Client: The target is a bacterial cold-shock protein: MAVGIVKWFNDEKGWGFIKQEAGPDVFVHYSQISGDGRRRLIENETVEFEIKEGPKGLQAINVVRGEAS

The starting antibody Fv is: VH: EVQLQQFGAELVKPGASVKISCKASGYTFTSFYIDWVKQSHGKSLEWIGDIDAGDSGIVYNQKFKGKATLTVDKSSSTAYMELRSLTSEDTAIYYCARKKEFSLDHWGQGTSVTVSS VL: DIVMTQSPSSLSVSAGEKVTMSCKSSQSLFDIFNGKNEVAWYQQKPGQPPKLLISGASTRESGVPDRFTGSGSGTDFTLTISSVQAEDLAVYYCQNALELPLTFGAGTKLELK

Predicted complex (target, then binder):
């Protein structure tokens, strides 16, 4: 389980990057964001996630959005 | 049961503005986008844009930027769309819909906007 | 913007017949990150709003009868109704569900003889 800050998220494409406290930026796709509703992240939002190897490098899975800003 | 309630008709004059509403119930309003879709008679469906009911973030279809303005009122679980500078080309049925991922899984009944000459 | 092209524009069939309609996109709708072809199909009966039938090219929404089958991949997609019922009279739309803006085909109108 890792914690990071959303670096940016493209609402049109449904993906972006999470900045970790230590380590490389981690790719996040909307399909990995927990919940049934809309799946987007907001720049500077805190998230919890797991890291796996994905098709284009490290990818976040089981992403849980933090508190609402 | 998920429901999106719209009112049926608006008759407006050219150059005026109209604001139409979409009241949501049966789910957590702030967890979903509300999308707006235009359907002109004899034409296909056109996506206008969406609004995140939780943080009010909006994406407009470029075609409707400057024509449509999307807002939400969280306390009443209601989404609004204002159309400005109305012309006969704006005559259509306007739907609100709940977005799940990139599909629209529940739709309102539509509001018919008629711009009289 | 992704262009969705549907054919035919209309079909006239008898109840109980099999119907197939086509939807083609101007670019691949395969999402490599979730392994799905991001296409949705909608049914719009006269005087009603559209209703979501199929998402992810082939996943039926809850309450949609088994006779509705979505298939296809890449840029070529098909909606099939295995045995048309009287209540299936509608216009059917496909939608790009890969990215914004959401875009729709022009529809296929199903008429019953």

Where do they meet?

Consultant: The heavy chain faces the target's basic loop of Arg38, Arg39 and Arg40. The light chain covers target Phe27 and His29, and both chains reach target Tyr30 and the loop from Asp11 to Lys13. Numbering is sequential along each chain. Every structure and binding effect discussed here is a computed prediction, not a measurement.

Client: What do heavy-chain D52Q and D55W do?

Consultant: They rank far worse than the start, our incumbent. In CDR-H2, Asp52 forms salt bridges with target Arg38 and Arg40, and Asp55 with Arg40. The mutant has no reliable pose, plausibly because it removes negative charge and adds bulk beside those arginines.

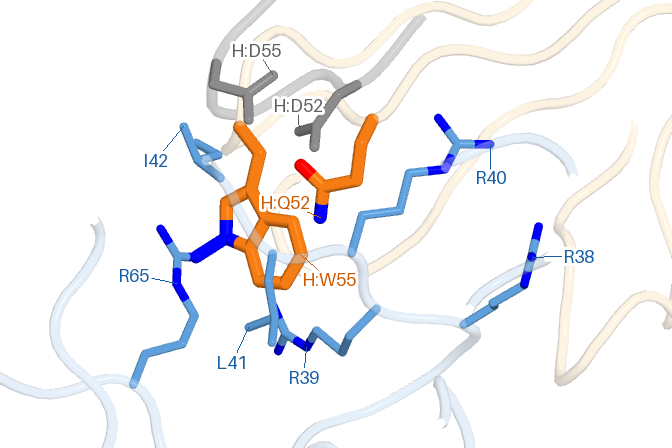
Heavy-chain D52Q and D55W near target Arg38, Arg40 and Ile42, with old side chains gray, new ones orange and target residues blue. Each close-up shows one of several predicted models, with close polar atoms joined by dashes; the text counts only contacts that most of the models share.

Client: And light-chain D31S with F33Y, in CDR-L1?

Consultant: The ranking is about level, so the incumbent stays. Ser31 only grazes target His29, to which Asp31 hydrogen-bonds. Tyr33 keeps the ring contacts with target Phe27 and His29, trading Pro55 and Lys56 for a backbone-mediated hydrogen bond with Gln32. Gains and losses may cancel.

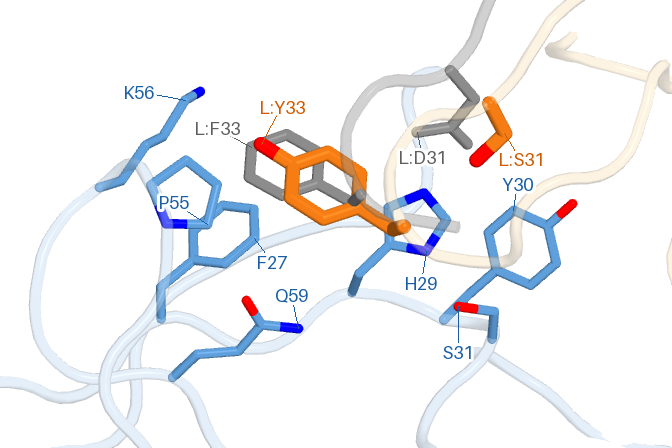
Light-chain D31S and F33Y beside target Phe27, His29, Pro55 and Lys56.

Client: How about light-chain D31G with L98I?

Consultant: This trial ranks worse. Glycine cannot make Asp31's hydrogen bond to target His29, while Leu98 in CDR-L3 only brushes target Lys13 to begin with. The pose is uncertain, and since Ser31 is tolerated, that bond alone probably isn't the explanation.

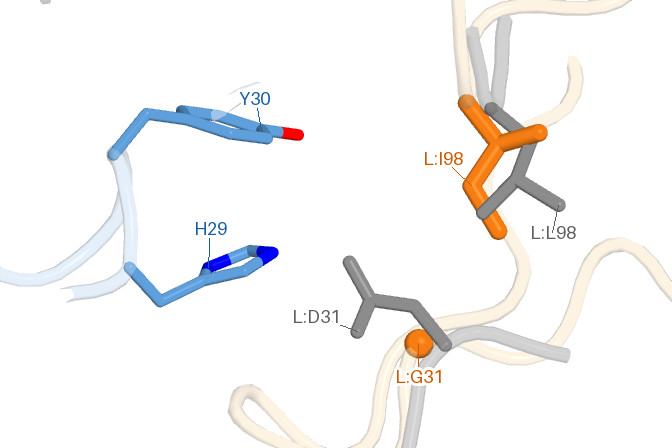
Light-chain D31G and L98I, with target His29 and Tyr30.

Client: Light-chain F33P and L100V?

Consultant: The calculation strongly disfavors them. Proline removes the aromatic ring lying against target Phe27 and His29, and valine branches close to the backbone where Leu100 hydrogen-bonds to target Glu12. Either could be disruptive, but there is no dependable pose to inspect.

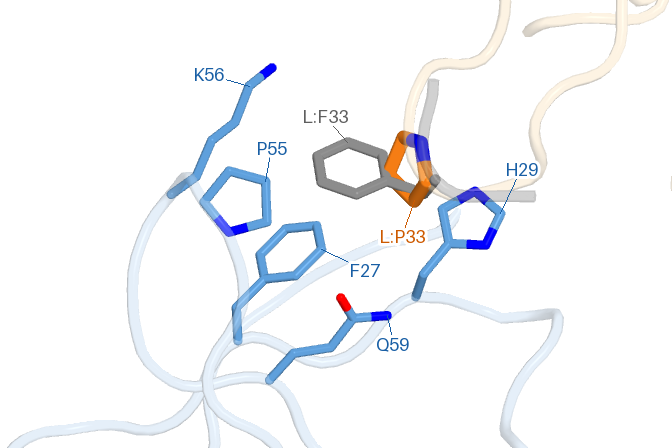
Light-chain F33P near target Phe27, His29, Pro55 and Lys56.

Client: What happens with heavy-chain Y33G?

Consultant: It ranks better and becomes the incumbent. Tyr33 in CDR-H1 rests against target Arg38 and Arg40, whereas glycine makes no lasting contact. Heavy-chain Asp52 now presses against Arg40, and Asp55 gains a salt bridge with target Arg65. Removing the ring may let these acids settle among the arginines.

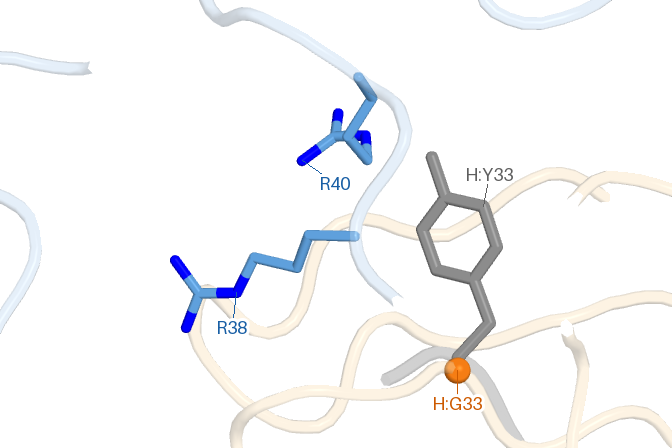
Heavy-chain Y33G beside target Arg38 and Arg40.

Client: And heavy-chain G54R?

Consultant: It leaves the ranking essentially unchanged and is not kept. Gly54 in CDR-H2 skims target Arg38. Arginine puts positive charge near target Arg38 and Arg65, with no evident compensating partner.

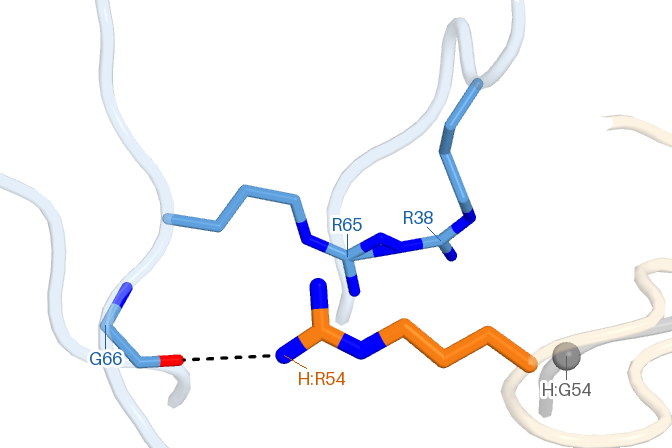
Heavy-chain G54R near target Arg38 and Arg65.

Client: What about heavy-chain G57K with E101D?

Consultant: The calculation favors this pair, and both carry forward. Where Gly57 hardly reaches target Arg40, lysine lies along it, despite the like charge, and forms a salt bridge with target Asp11. In CDR-H3, Asp101 keeps glutamate's contact with target Tyr30 and salt bridge with Arg39, adding a backbone hydrogen bond with Gly37. These gains seem to outweigh contacts lost by heavy-chain Asp52 and Asp55, though neither mutation can be credited alone.

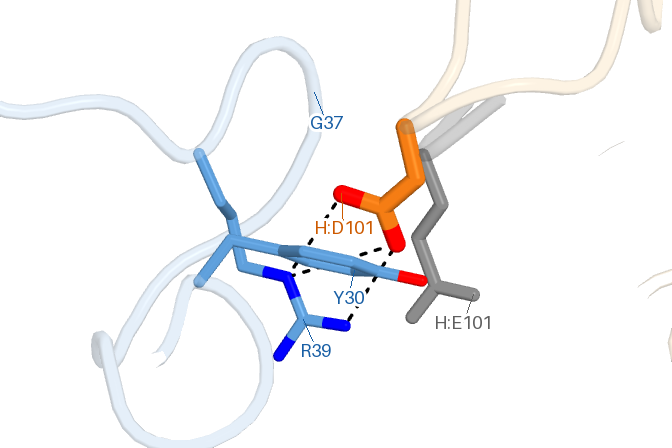
Heavy-chain E101D with target Tyr30, Gly37 and Arg39.

Client: Heavy-chain F32Y and K57N?

Consultant: They rank about even with the incumbent, which stands. Tyr32 stays against target Gly37, like phenylalanine, and adds a hydrogen bond to Asp36. Asn57 replaces the salt bridge to target Asp11 with a hydrogen bond and removes the like charge beside Arg40. A neutral polar group may suffice there.

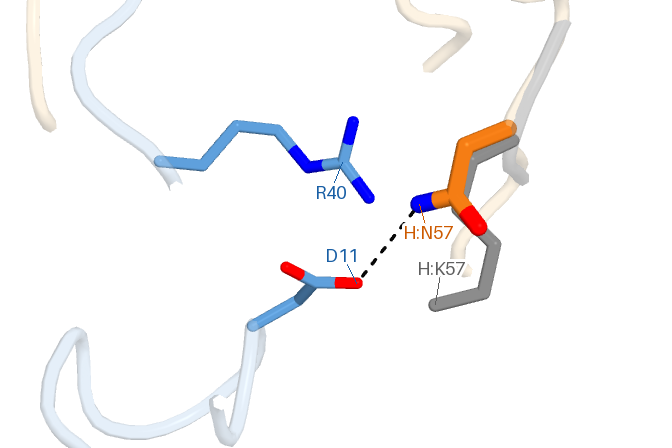
Heavy-chain K57N between target Asp11 and Arg40.

Client: How do heavy-chain D101S and light-chain E99Q fare?

Consultant: Far worse in the ranking. Salt bridges to target Arg39 and Lys13, respectively, become neutral hydrogen bonds. Ser101 also lets go of target Tyr30 and Gly37, and heavy-chain Lys100 loses its salt bridge with target Asp36. Charge pairing appears to matter at one or both mutated positions.

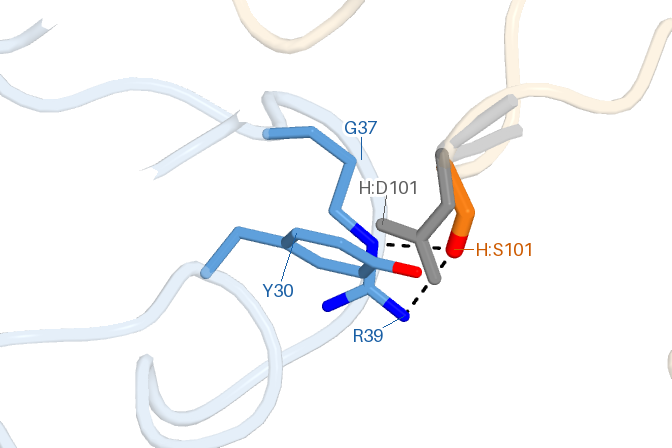
Heavy-chain D101S near target Tyr30, Gly37 and Arg39.

Client: And heavy-chain G54R together with V59H?

Consultant: This combination ranks better, giving a new incumbent. Val59 in CDR-H2 scarcely meets target Asp11 and Glu12, but histidine sits against Asp11 and hydrogen-bonds to it. Arg54 leans on target Arg65 despite their charges, where glycine has no lasting contact. G54R alone makes little difference, which points toward histidine, but that trial uses an earlier incumbent.

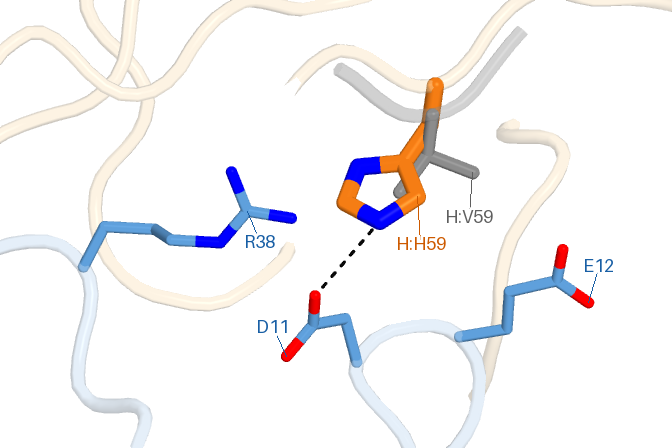
Heavy-chain V59H with target Asp11, Glu12 and Arg38.

Client: What of heavy-chain F32N with D101M?

Consultant: They are heavily disfavored. Asn32 largely loses phenylalanine's contact with target Gly37. Met101 still touches target Tyr30 but gives up the bonds to Gly37 and Arg39. Heavy-chain Asp50 and Lys100 also lose salt bridges to target Arg38 and Asp36, suggesting a looser hold on the whole loop.

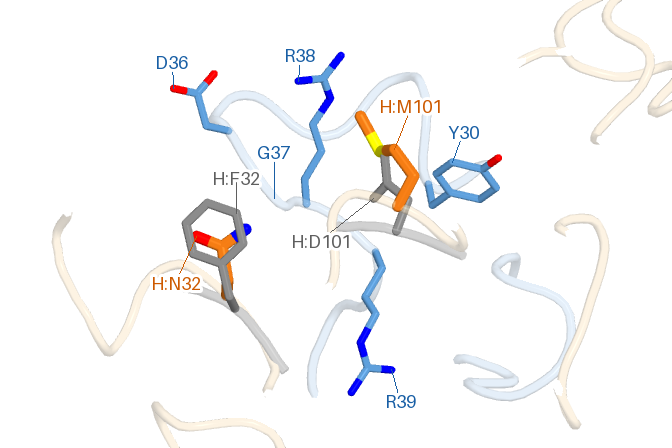
Heavy-chain F32N and D101M beside target Tyr30 and the loop from Asp36 to Arg39.

Client: Heavy-chain K99R and S103T, in CDR-H3?

Consultant: The calculation favors them, so both join the incumbent. Arg99 lies against target Arg38, with like charges close, just as lysine does. Neither serine nor threonine at 103 holds a target contact. These contacts don't explain the gain.

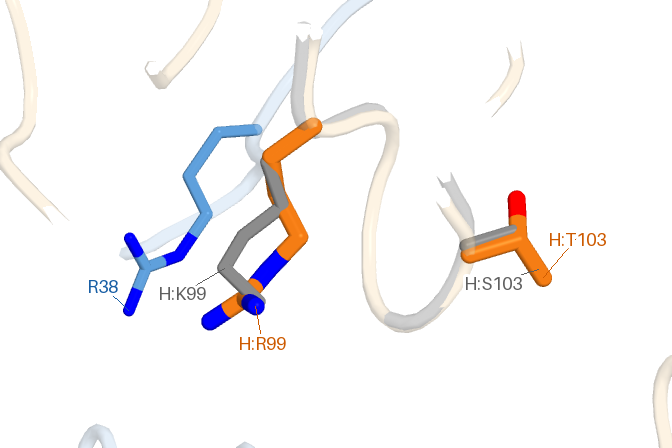
Heavy-chain K99R and S103T, with target Arg38.

Client: What about heavy-chain D50W with light-chain L100R?

Consultant: That trial ranks far worse. Trp50 in CDR-H2 trades the salt bridge with target Arg38 for contact with Arg40, and heavy-chain Arg54 loses a salt bridge that the incumbent makes with target Glu45. Light-chain Arg100 keeps leucine's contacts with target Glu12 and adds a hydrogen bond to Asp11's backbone. The lost acid is the likelier cause.

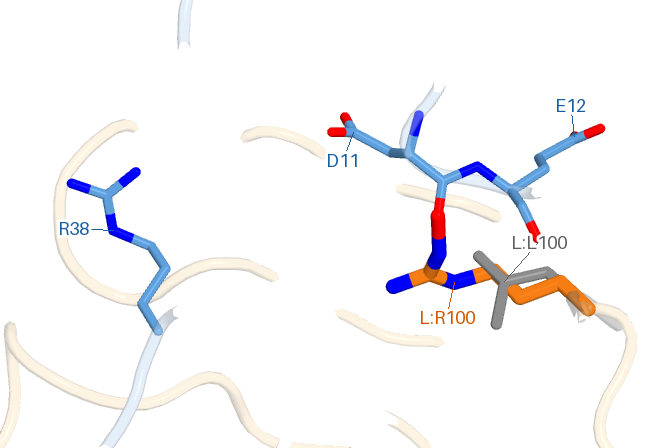
Light-chain L100R near target Asp11, Glu12 and Arg38.

Client: And heavy-chain D50T with D101L?

Consultant: These also rank well below the incumbent. Thr50 loses hold of target Arg38, although heavy-chain Asp52 picks up that salt bridge. Leu101 touches target Tyr30 and Arg39 but lacks aspartate's salt bridge and hydrogen bonds. Nonpolar contact seems a poor substitute here.

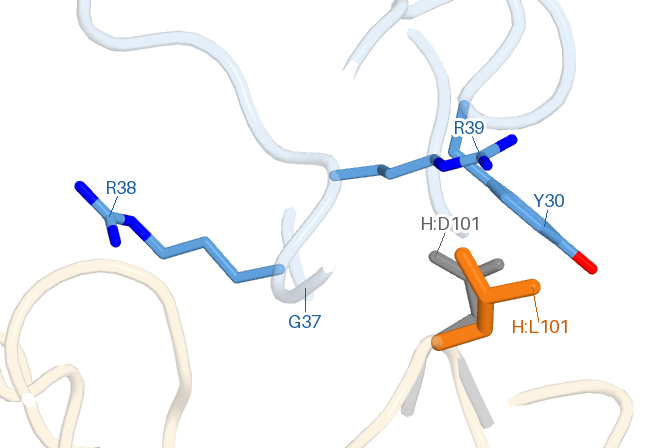
Heavy-chain D101L among target Tyr30, Gly37, Arg38 and Arg39.

Client: Heavy-chain D101R with light-chain D31N?

Consultant: The pair ranks worse, leaving the incumbent in place. Light-chain Asn31 keeps the hydrogen bond to target His29, with less packing. Heavy-chain Arg101 gives up the salt bridge with target Arg39 and bonds to the target backbone at Tyr30, Ile33, Gly35, Asp36 and Arg38. Heavy-chain Asp50 switches from Arg38 to Arg39, and heavy-chain Ser31 loses its backbone bond with Arg38. The new bonds apparently don't repay the rearrangement.

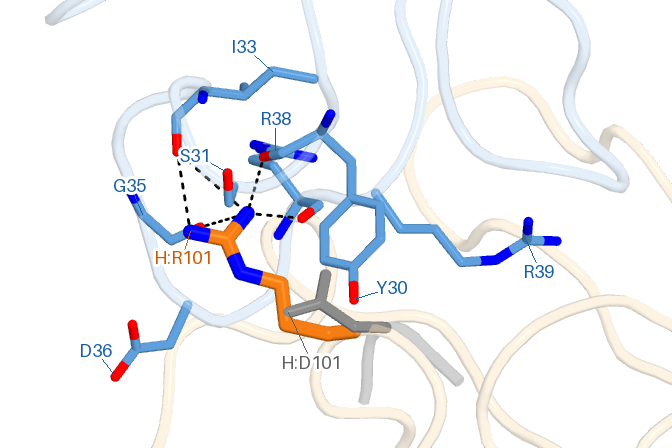
Heavy-chain D101R with target Tyr30, Ile33, Gly35, Asp36, Arg38 and Arg39.

Client: Which design comes out best overall?

Consultant: The one carrying heavy-chain Y33G, G54R, G57K, V59H, K99R, E101D and S103T, with the light chain unchanged. It ranks far better than the start, and its predicted interface is confident.

Its sequence is: VH: EVQLQQFGAELVKPGASVKISCKASGYTFTSFGIDWVKQSHGKSLEWIGDIDARDSKIHYNQKFKGKATLTVDKSSSTAYMELRSLTSEDTAIYYCARRKDFTLDHWGQGTSVTVSS VL: DIVMTQSPSSLSVSAGEKVTMSCKSSQSLFDIFNGKNEVAWYQQKPGQPPKLLISGASTRESGVPDRFTGSGSGTDFTLTISSVQAEDLAVYYCQNALELPLTFGAGTKLELK

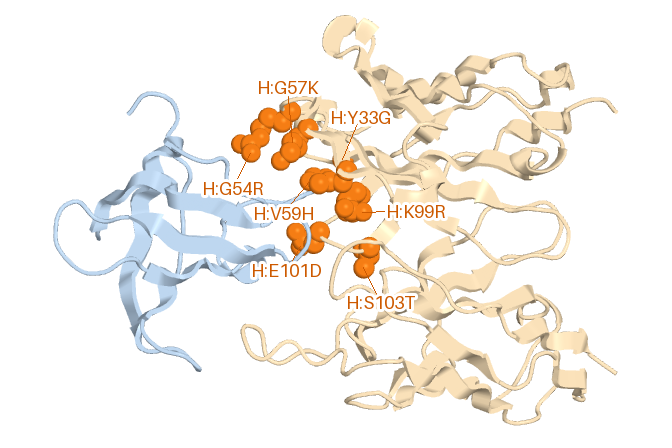
The whole final complex, with the target pale blue, the binder pale orange and side chains that differ from the start as orange spheres.

Client: So what does this target want from a binder?

Consultant: The predictions favor acids facing its arginine loop: heavy-chain Asp50 for Arg38, Asp52 and Asp55 for Arg40, and Asp101 for Arg39. They prefer glycine to tyrosine at heavy-chain 33, and favor designs with hydrogen-bond donors at heavy-chain 57 and 59, toward target Asp11.

Favored designs also keep aromatic rings at heavy-chain 32 by target Gly37, heavy-chain 102 by target Tyr30, and light-chain 33 by target Phe27 and His29. Light-chain Glu99 pairs with target Lys13, and light-chain Leu100 holds target Glu12.

On these predictions, avoid neutralizing or reversing those acids, putting tryptophan in their place, or introducing proline at light-chain 33. Most of that evidence comes from paired mutations, so the overall pattern is firmer than the case for any one position.